# Notebook: a minibinder against an anti-sigma factor antagonist

The target was an anti-sigma factor antagonist from an Armatimonadota bacterium; the sequence may be one domain of it.

Target sequence: MNFKMETHSIESEPPVIELEGEVDVYTAPQLKQQMINLLESGAKELIVDLTKVDYLDSTALGVLIGGLKRMREREGNMVLVCPSPRILRVFEITGLDKIFEIYHSLEDANESMGKESG

Starting minibinder, the first template: MSLFELYIAVLDVLLDFPDDEDIMPAVRRAVRAFARFFVENPDDDEDEDEEDELERRLERALEELRRIKRRRA

All structures and all binding outcomes here were computed, by modelling each complex and scoring its interface; none was measured.

## 1. Mutant D19E, V39I

With D19E and V39I, the predicted hold of the binder on the target was about unchanged, so the template stayed as it was. Asp19, in the loop after the binder's helix 1, had paired its charge with the target's Arg89 and bonded to it through its backbone. Glu19 kept only the backbone hydrogen bond. On helix 2, Val39 had touched the target's Leu68 and Arg72; the larger Ile39 also reached Ile65 and Lys69. The added greasy contact may have offset the lost salt bridge.

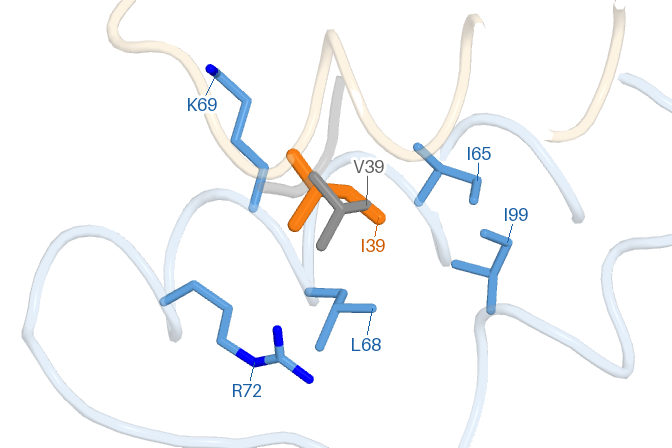
Close-up of V39I, with the old side chain in gray, the new one in orange and the target's Ile65, Leu68, Lys69, Arg72 and Ile99 in blue. Throughout, dashed lines are the polar contacts of just the one model drawn; a bond that most other predictions lack is treated as absent in the text.

## 2. Mutant L11A, D12G, V31I

Once L11A, D12G and V31I were made, the interaction with the target was predicted to be undermined, and the template was kept. Leu11, on helix 1, had rested against the target's Leu61 and Thr94; Ala11 only grazed Ser58. Asp12 had hydrogen-bonded to Ser58, which Gly12 could not do without a side chain. On helix 2, Ile31 gained contact with Thr94. The binder's Asp19 and Asp43 also lost polar links to the target's Arg89 and Lys69. The small gain at 31 probably could not repay the side chains removed from helix 1.

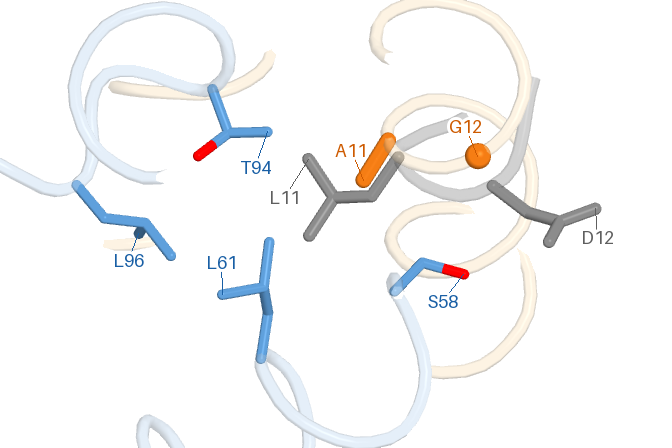
Close-up of L11A and D12G beside the target's Ser58, Leu61, Thr94 and Leu96.

## 3. Mutant Y7F, D43S

The sequence containing Y7F and D43S was predicted to bind the target more tightly, and it became the new template. Tyr7, on helix 1, had made only light contact with the target's Ile65 and Leu96; Phe7 settled firmly against Ile65. Asp43, in the loop after helix 2, had formed a salt bridge with the target's Lys69 but lay near the like-charged Glu73. Ser43 gave up the salt bridge and hydrogen-bonded to Glu73 instead. Relief of that repulsion may have helped, though the two mutations were not separated.

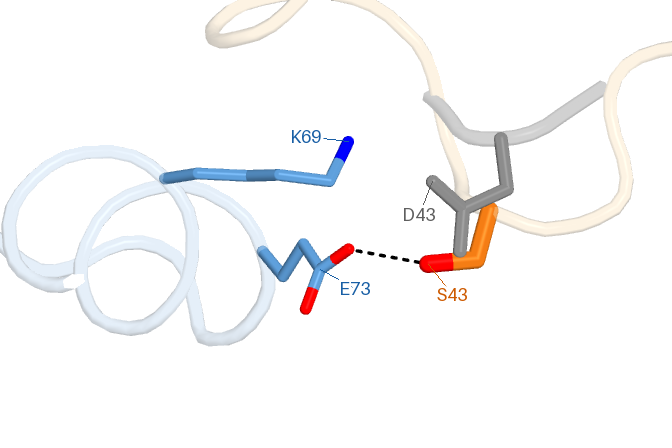
Close-up of D43S beside the target's Lys69 and Glu73.

## 4. Mutant D12E, F38M, E40D

Assessed D12E, F38M and E40D; the binder was predicted to underperform the template, which was retained. Glu12 kept the negative charge on helix 1 but lost the hydrogen bond to the target's Ser58. On helix 2, Phe38 had covered Ile65 and Lys69 and bonded to Lys69 through its backbone; Met38 kept only the Ile65 contact. Asp40, nearby, gained a salt bridge with the target's Arg72. Two backbone or side-chain hydrogen bonds from the binder's Asn41 and Ser43 also vanished. One new charge pair was apparently too little to cover these losses.

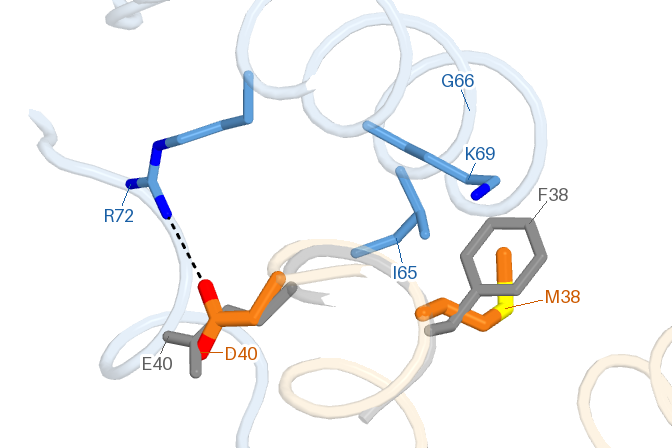
Close-up of F38M and E40D beside the target's Ile65, Gly66, Lys69 and Arg72.

## 5. Mutant F7L, L14F, R32Y

With F7L, L14F and R32Y, the hold of the binder on the target was predicted to loosen, and the template stood. Phe7 had lain against the target's Ile65, which Leu7 only brushed. Phe14, also on helix 1, did better than Leu14 in reaching Ile93 and Thr94. On helix 2, Arg32 had touched the target's Gly95, Lys98 and Ile99; Tyr32 let go of Gly95. Leucine's smaller side chain may explain the weaker contact at 7, but the share of each mutation is unknown.

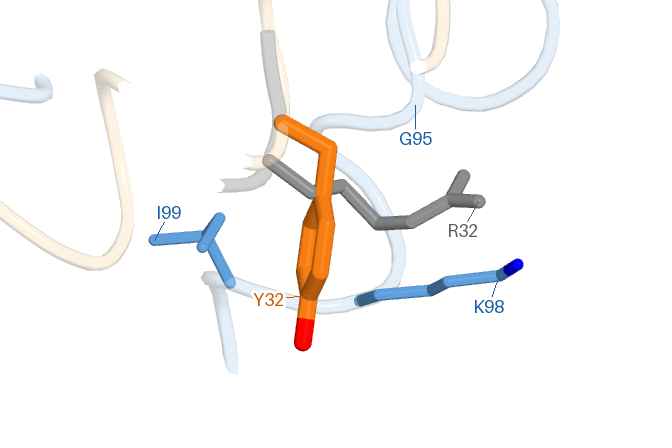
Close-up of R32Y beside the target's Gly95, Lys98 and Ile99.

## 6. Mutant L14T, L15Q, N41E

Once L14T, L15Q and N41E were made, the interaction with the target was predicted to be preserved about as in the template, which was not replaced. Thr14 made fuller contact with the target's Ile93 and Thr94 than Leu14 had. Leu15, facing Asp57, Ser58, Val90 and Thr94, gave way to Gln15, whose side chain hydrogen-bonded to the backbone of Leu56 and Ser58. In the loop after helix 2, Glu41 lost the backbone hydrogen bond that Asn41 had made to Lys69. New polar contacts seemingly balanced the lost greasy ones.

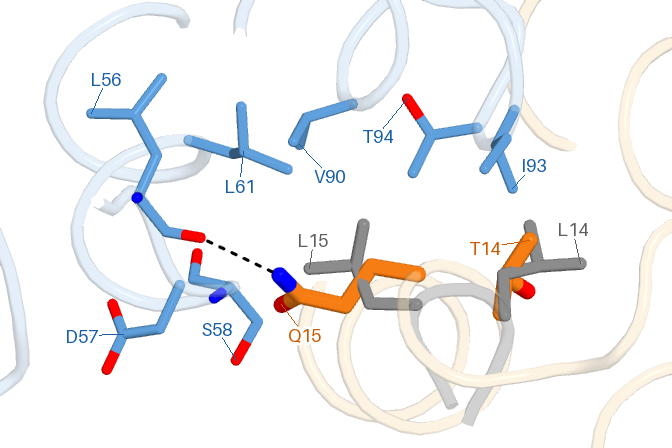
Close-up of L14T and L15Q beside the target's Leu56, Asp57, Ser58, Leu61, Val90, Ile93 and Thr94.

## 7. Mutant F4H, P42I

The sequence containing F4H and P42I was predicted to bind the target much more loosely, so the template was unchanged. Phe4, near the start of helix 1, had lain against the target's Gly62; His4 made no lasting contact. Pro42, in the loop after helix 2, had only skimmed Lys69 and Glu73, and Ile42 lost even that. The neighbouring Ser43 also dropped its hydrogen bond to Glu73. Histidine is more polar than phenylalanine, which may have suited this spot poorly.

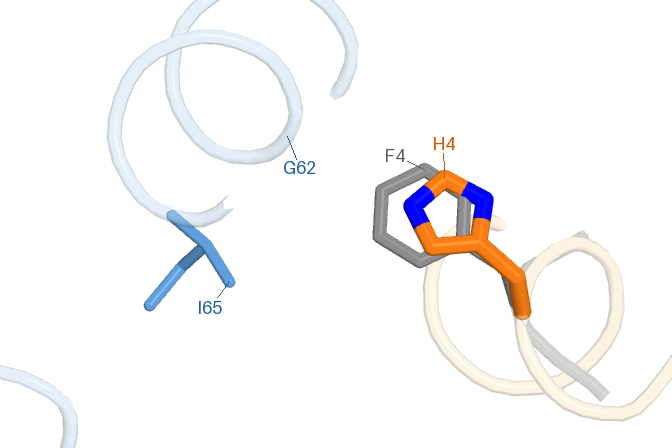
Close-up of F4H beside the target's Gly62 and Ile65.

## 8. Mutant L15G, R32H

Assessed L15G and R32H; the binder was predicted to fall far short of the template, which was kept. Leu15 had touched the target's Asp57, Ser58, Val90 and Thr94 from helix 1, and Gly15 touched nothing. On helix 2, His32 kept Lys98 and Ile99 but not Gly95. The binder's Leu11 shifted from the target's Leu96 towards Ser58, while Val31 gained Thr94. Loss of the whole side chain at 15 probably left a gap these shifts could not fill.

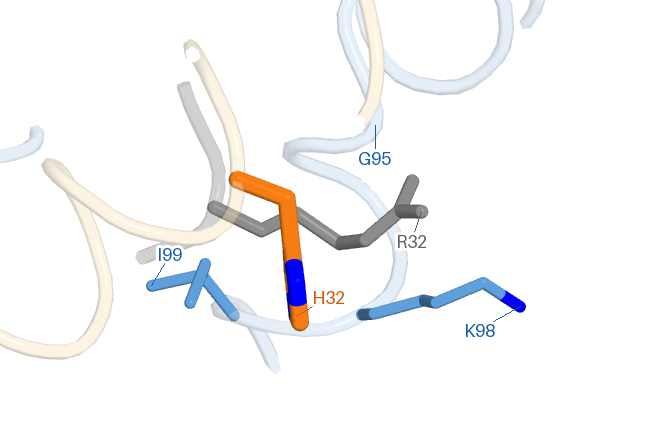
Close-up of R32H beside the target's Gly95, Lys98 and Ile99.

## 9. Mutant F4L, R32T, N41D

With F4L, R32T and N41D, the predicted hold of the binder on the target loosened, and the template stayed. Leu4 was still greasy but lost the contact Phe4 had made with the target's Gly62. Thr32 kept Lys98 and Ile99, and its side chain hydrogen-bonded to the backbone of Gly95. Asp41 exchanged a backbone hydrogen bond to Lys69 for a salt bridge with it. Elsewhere, the binder's Arg28 lost Thr94 and Ser43 lost its bond to Glu73. Leucine's smaller size may account for the gap at 4.

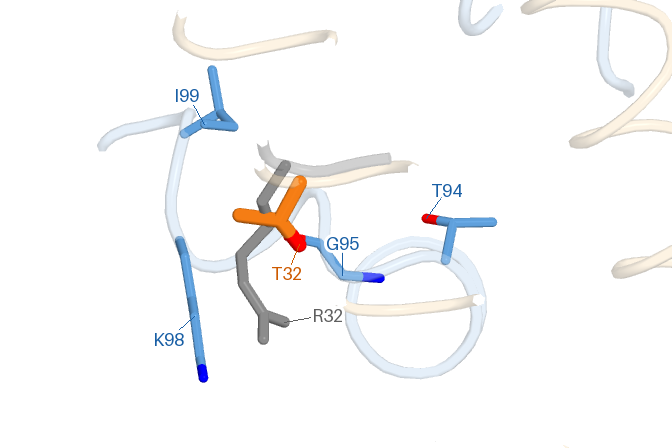
Close-up of R32T beside the target's Thr94, Gly95, Lys98 and Ile99.

## 10. Mutant L11Q, R28D, A35P

Once L11Q, R28D and A35P were made, the interaction with the target was predicted to be severely undermined, and the template was retained. In the template, Leu11 met the target's Leu61, Thr94 and Leu96; Arg28, on helix 2, met Ile93, Thr94 and Gly95; and Ala35 met Ile99. The model could not place this mutant reliably on the target, so its new contacts cannot be read. Proline commonly disrupts helices, so A35P may have contributed, alongside the polar and charge changes.

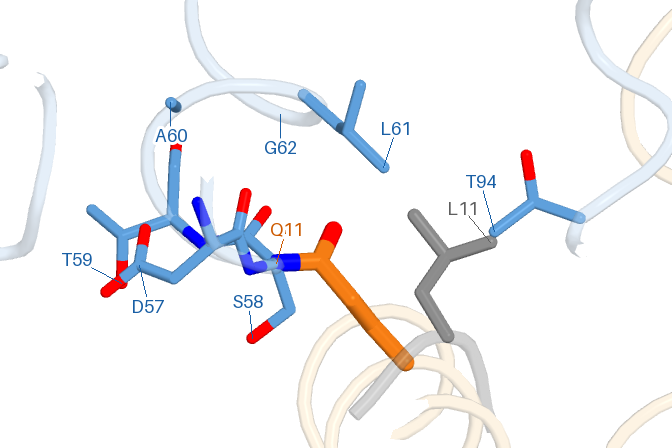
Close-up of L11Q, with the mutant laid onto the earlier design's pose, beside the target's Asp57, Ser58, Thr59, Ala60, Leu61, Gly62 and Thr94.

## 11. Mutant F7V, L11F, R32F

The sequence containing F7V, L11F and R32F was predicted to bind the target far more loosely, so the template held its place. Val7 lost the contact Phe7 had made with the target's Ile65. Phe11 kept Leu61, Thr94 and Leu96 and added Ser58 and Ile65. Phe32 kept Lys98 and Ile99 but lost Gly95. Meanwhile the binder's Leu15 came away from Ser58 and Thr94, and Arg28 from Thr94. The bulkier ring at 11 may have displaced its neighbours, so more contact at one position did not mean a better whole.

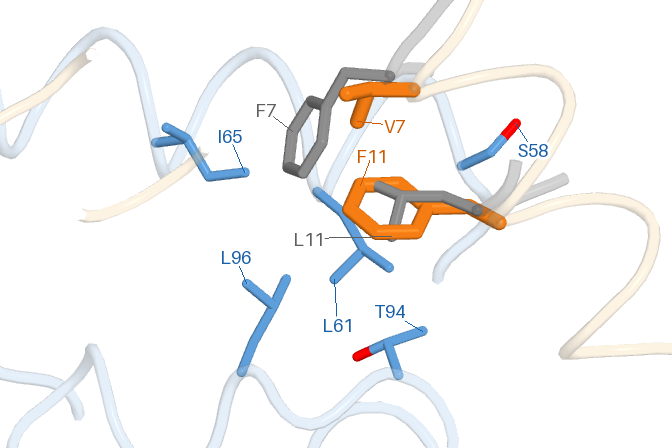
Close-up of F7V and L11F beside the target's Ser58, Leu61, Ile65, Thr94 and Leu96.

## 12. Mutant M24L, N41T, E50I

Assessed M24L, N41T and E50I; the binder was predicted to outperform the template and replaced it. Position 24, on helix 2, and position 50, on helix 3, touched no target residue before or after. Thr41, in the loop after helix 2, kept the backbone hydrogen bond to the target's Lys69 that Asn41 had made. The contacts therefore do not explain the gain, and it cannot be assigned to any one mutation.

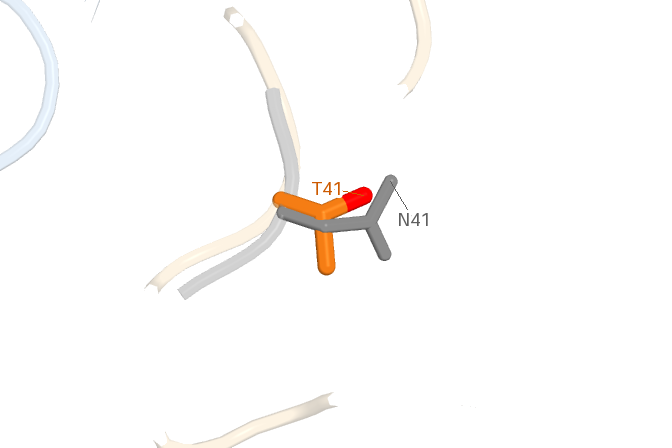
Close-up of N41T, where no target residue is close enough to be drawn.

## 13. Mutant I8V, L14A, E46G

With I8V, L14A and E46G, the hold of the binder on the target was predicted to tighten, and this mutant became the template. On helix 1, Val8 kept Ile8's contact with the target's Ser58, while Ala14 gave up Leu14's contact with Thr94 and lay only lightly near Ile93. Position 46, in the loop before helix 3, stayed clear of the target. The binder's Leu15 moved from Ser58 to Ile93, and Arg28 gained a side-chain hydrogen bond to the backbone of Glu92. The smaller residue at 14 may have made room for these shifts, but the mutations were not tested apart.

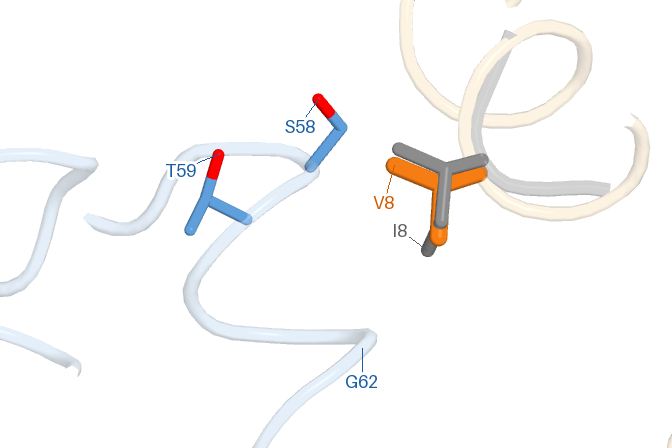
Close-up of I8V beside the target's Ser58, Thr59 and Gly62.

## 14. Mutant D12G, A26R, R32V

Once D12G, A26R and R32V were made, the interaction with the target was predicted to be undermined, and the template was kept. Gly12 again lost the hydrogen bond to the target's Ser58. Arg26, on helix 2, met nothing on the target, as Ala26 had not. Val32 stayed on Gly95 but lost Lys98 and Ile99, both of which Arg32 had covered. Valine is probably too short to span that patch.

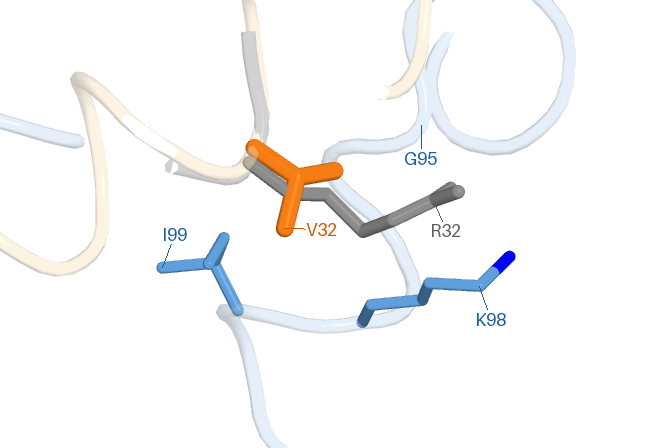
Close-up of R32V beside the target's Gly95, Lys98 and Ile99.

## 15. Mutant R28Y, R32S, S43E

The sequence containing R28Y, R32S and S43E was predicted to bind the target far more loosely, and the template remained. Arg28's side chain had hydrogen-bonded to the backbone of the target's Glu92 and Ile93; Tyr28 only grazed that area. Ser32 likewise made slight contact with Gly95 and Ile99. In the loop after helix 2, Glu43 lost both of Ser43's hydrogen bonds to Glu73. The binder's Asp19 also lost its salt bridge with Arg89. Placing a negative charge at 43 near Glu73 was probably unfavorable.

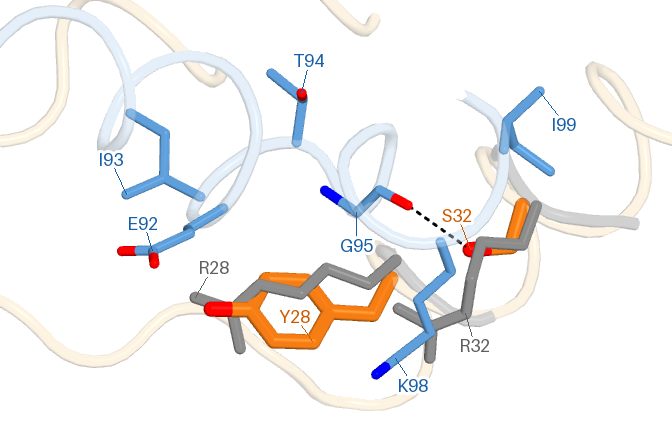
Close-up of R28Y and R32S beside the target's Glu92, Ile93, Thr94, Gly95, Lys98 and Ile99.

## 16. Mutant P25D, V31I, F37Y

Assessed P25D, V31I and F37Y; the binder was predicted to perform about like the template, which was not replaced. All three positions lie on helix 2, but only 31 faced the target. Val31 had touched Leu96, and Ile31 added Thr94. Asp25 and Tyr37 made no lasting contact, just like the residues they replaced. One extra methylene group at 31 was evidently a modest change.

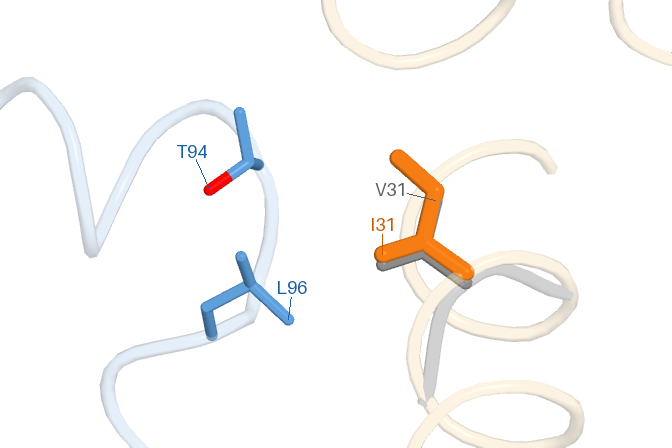
Close-up of V31I beside the target's Thr94 and Leu96.

## 17. Mutant D12N, V31Y, R32K

With D12N, V31Y and R32K, the hold of the binder on the target was predicted to loosen greatly, and the template was retained. In the template, Asp12 hydrogen-bonded to the target's Ser58, Val31 touched Leu96, and Arg32 covered Gly95, Lys98 and Ile99. The mutant had no reliable modelled placement, so the fate of these contacts is unknown. Tyrosine is much larger than valine and may have fitted badly at 31, but nothing here isolates it.

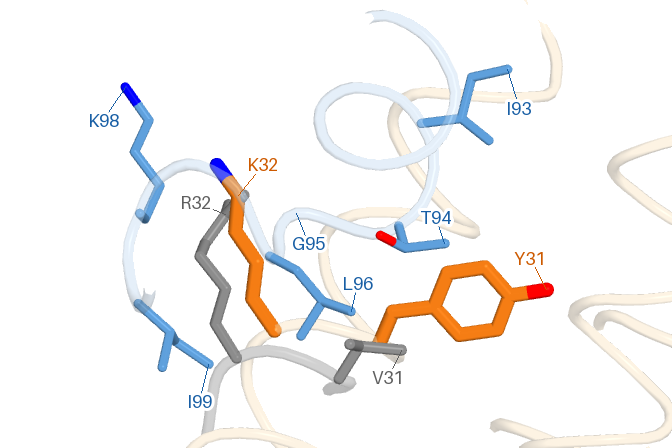
Close-up of V31Y and R32K beside the target's Ile93, Thr94, Gly95, Leu96, Lys98 and Ile99.

## 18. Mutant F4S, R28K, F38M

Once F4S, R28K and F38M were made, the interaction with the target was predicted to be badly undermined, and the template stood. Ser4 lost the target's Gly62. Lys28 kept its positive charge and the hydrogen bond to the backbone of Glu92, but not the one to Ile93. Met38 kept its backbone bond to Lys69 while losing Phe38's side-chain contact with Ile65 and Lys69. The loss of two aromatic rings probably mattered, though their separate effects are unknown.

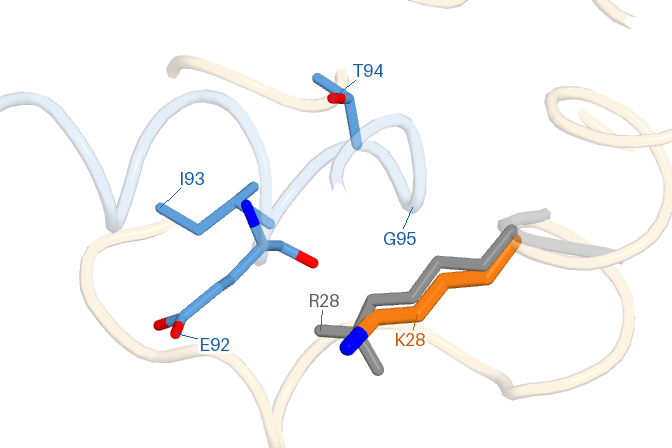
Close-up of R28K beside the target's Glu92, Ile93, Thr94 and Gly95.

## The best design

The best design overall was mutant 13, predicted to bind far better than the starting minibinder. It carried Y7F, I8V, L14A, M24L, N41T, D43S, E46G and E50I.

Final sequence: MSLFELFVAVLDVALDFPDDEDILPAVRRAVRAFARFFVETPSDDGDEDIEDELERRLERALEELRRIKRRRA

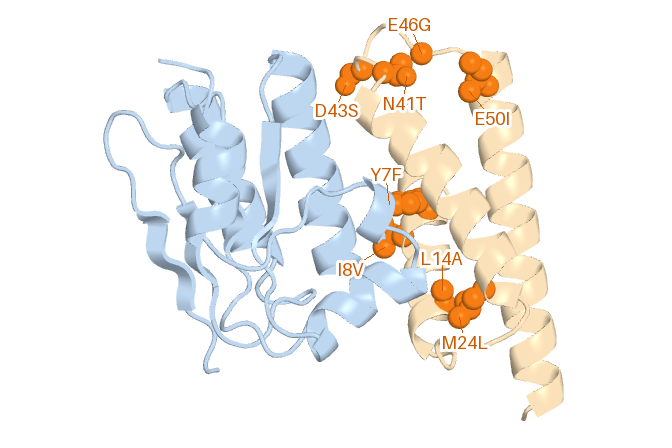
The whole final complex, with the target in pale blue, the binder in pale orange and the side chains that differ from the start as orange spheres.

## What this target wants from a binder

The predictions favor a greasy face on helix 1. Phe4 and Phe7 meet the target's Gly62 and Ile65, and Leu11 meets Leu61, Thr94 and Leu96. Every replacement tried at 4 or 11 came in a weaker mutant, as did Leu and Val at 7. Position 15 needs a real side chain: Gly came with a large loss, while Gln was tolerated. Position 14 accepts small residues.

Asp12 is best kept for the target's Ser58; Gly, Glu and Asn all appeared in weaker mutants. On helix 2, the predictions favor Arg28 for the backbone of Glu92 and Ile93, and Arg32 across Gly95, Lys98 and Ile99. None of the seven replacements at 32 came in an improved mutant. Phe38 looks better than Met over Ile65 and Lys69, while 31 and 39 accept Val or Ile. In the following loop, Ser43 suits Glu73 better than an acidic residue seems to.

What to avoid is small or polar residues on the greasy face, acidic ones beside Glu73, and proline within helix 2. Most of these mutations were tested together, so each lesson is a leaning rather than a proven single effect. The gain that came with changes at 24, 41 and 50 remains unexplained by contacts.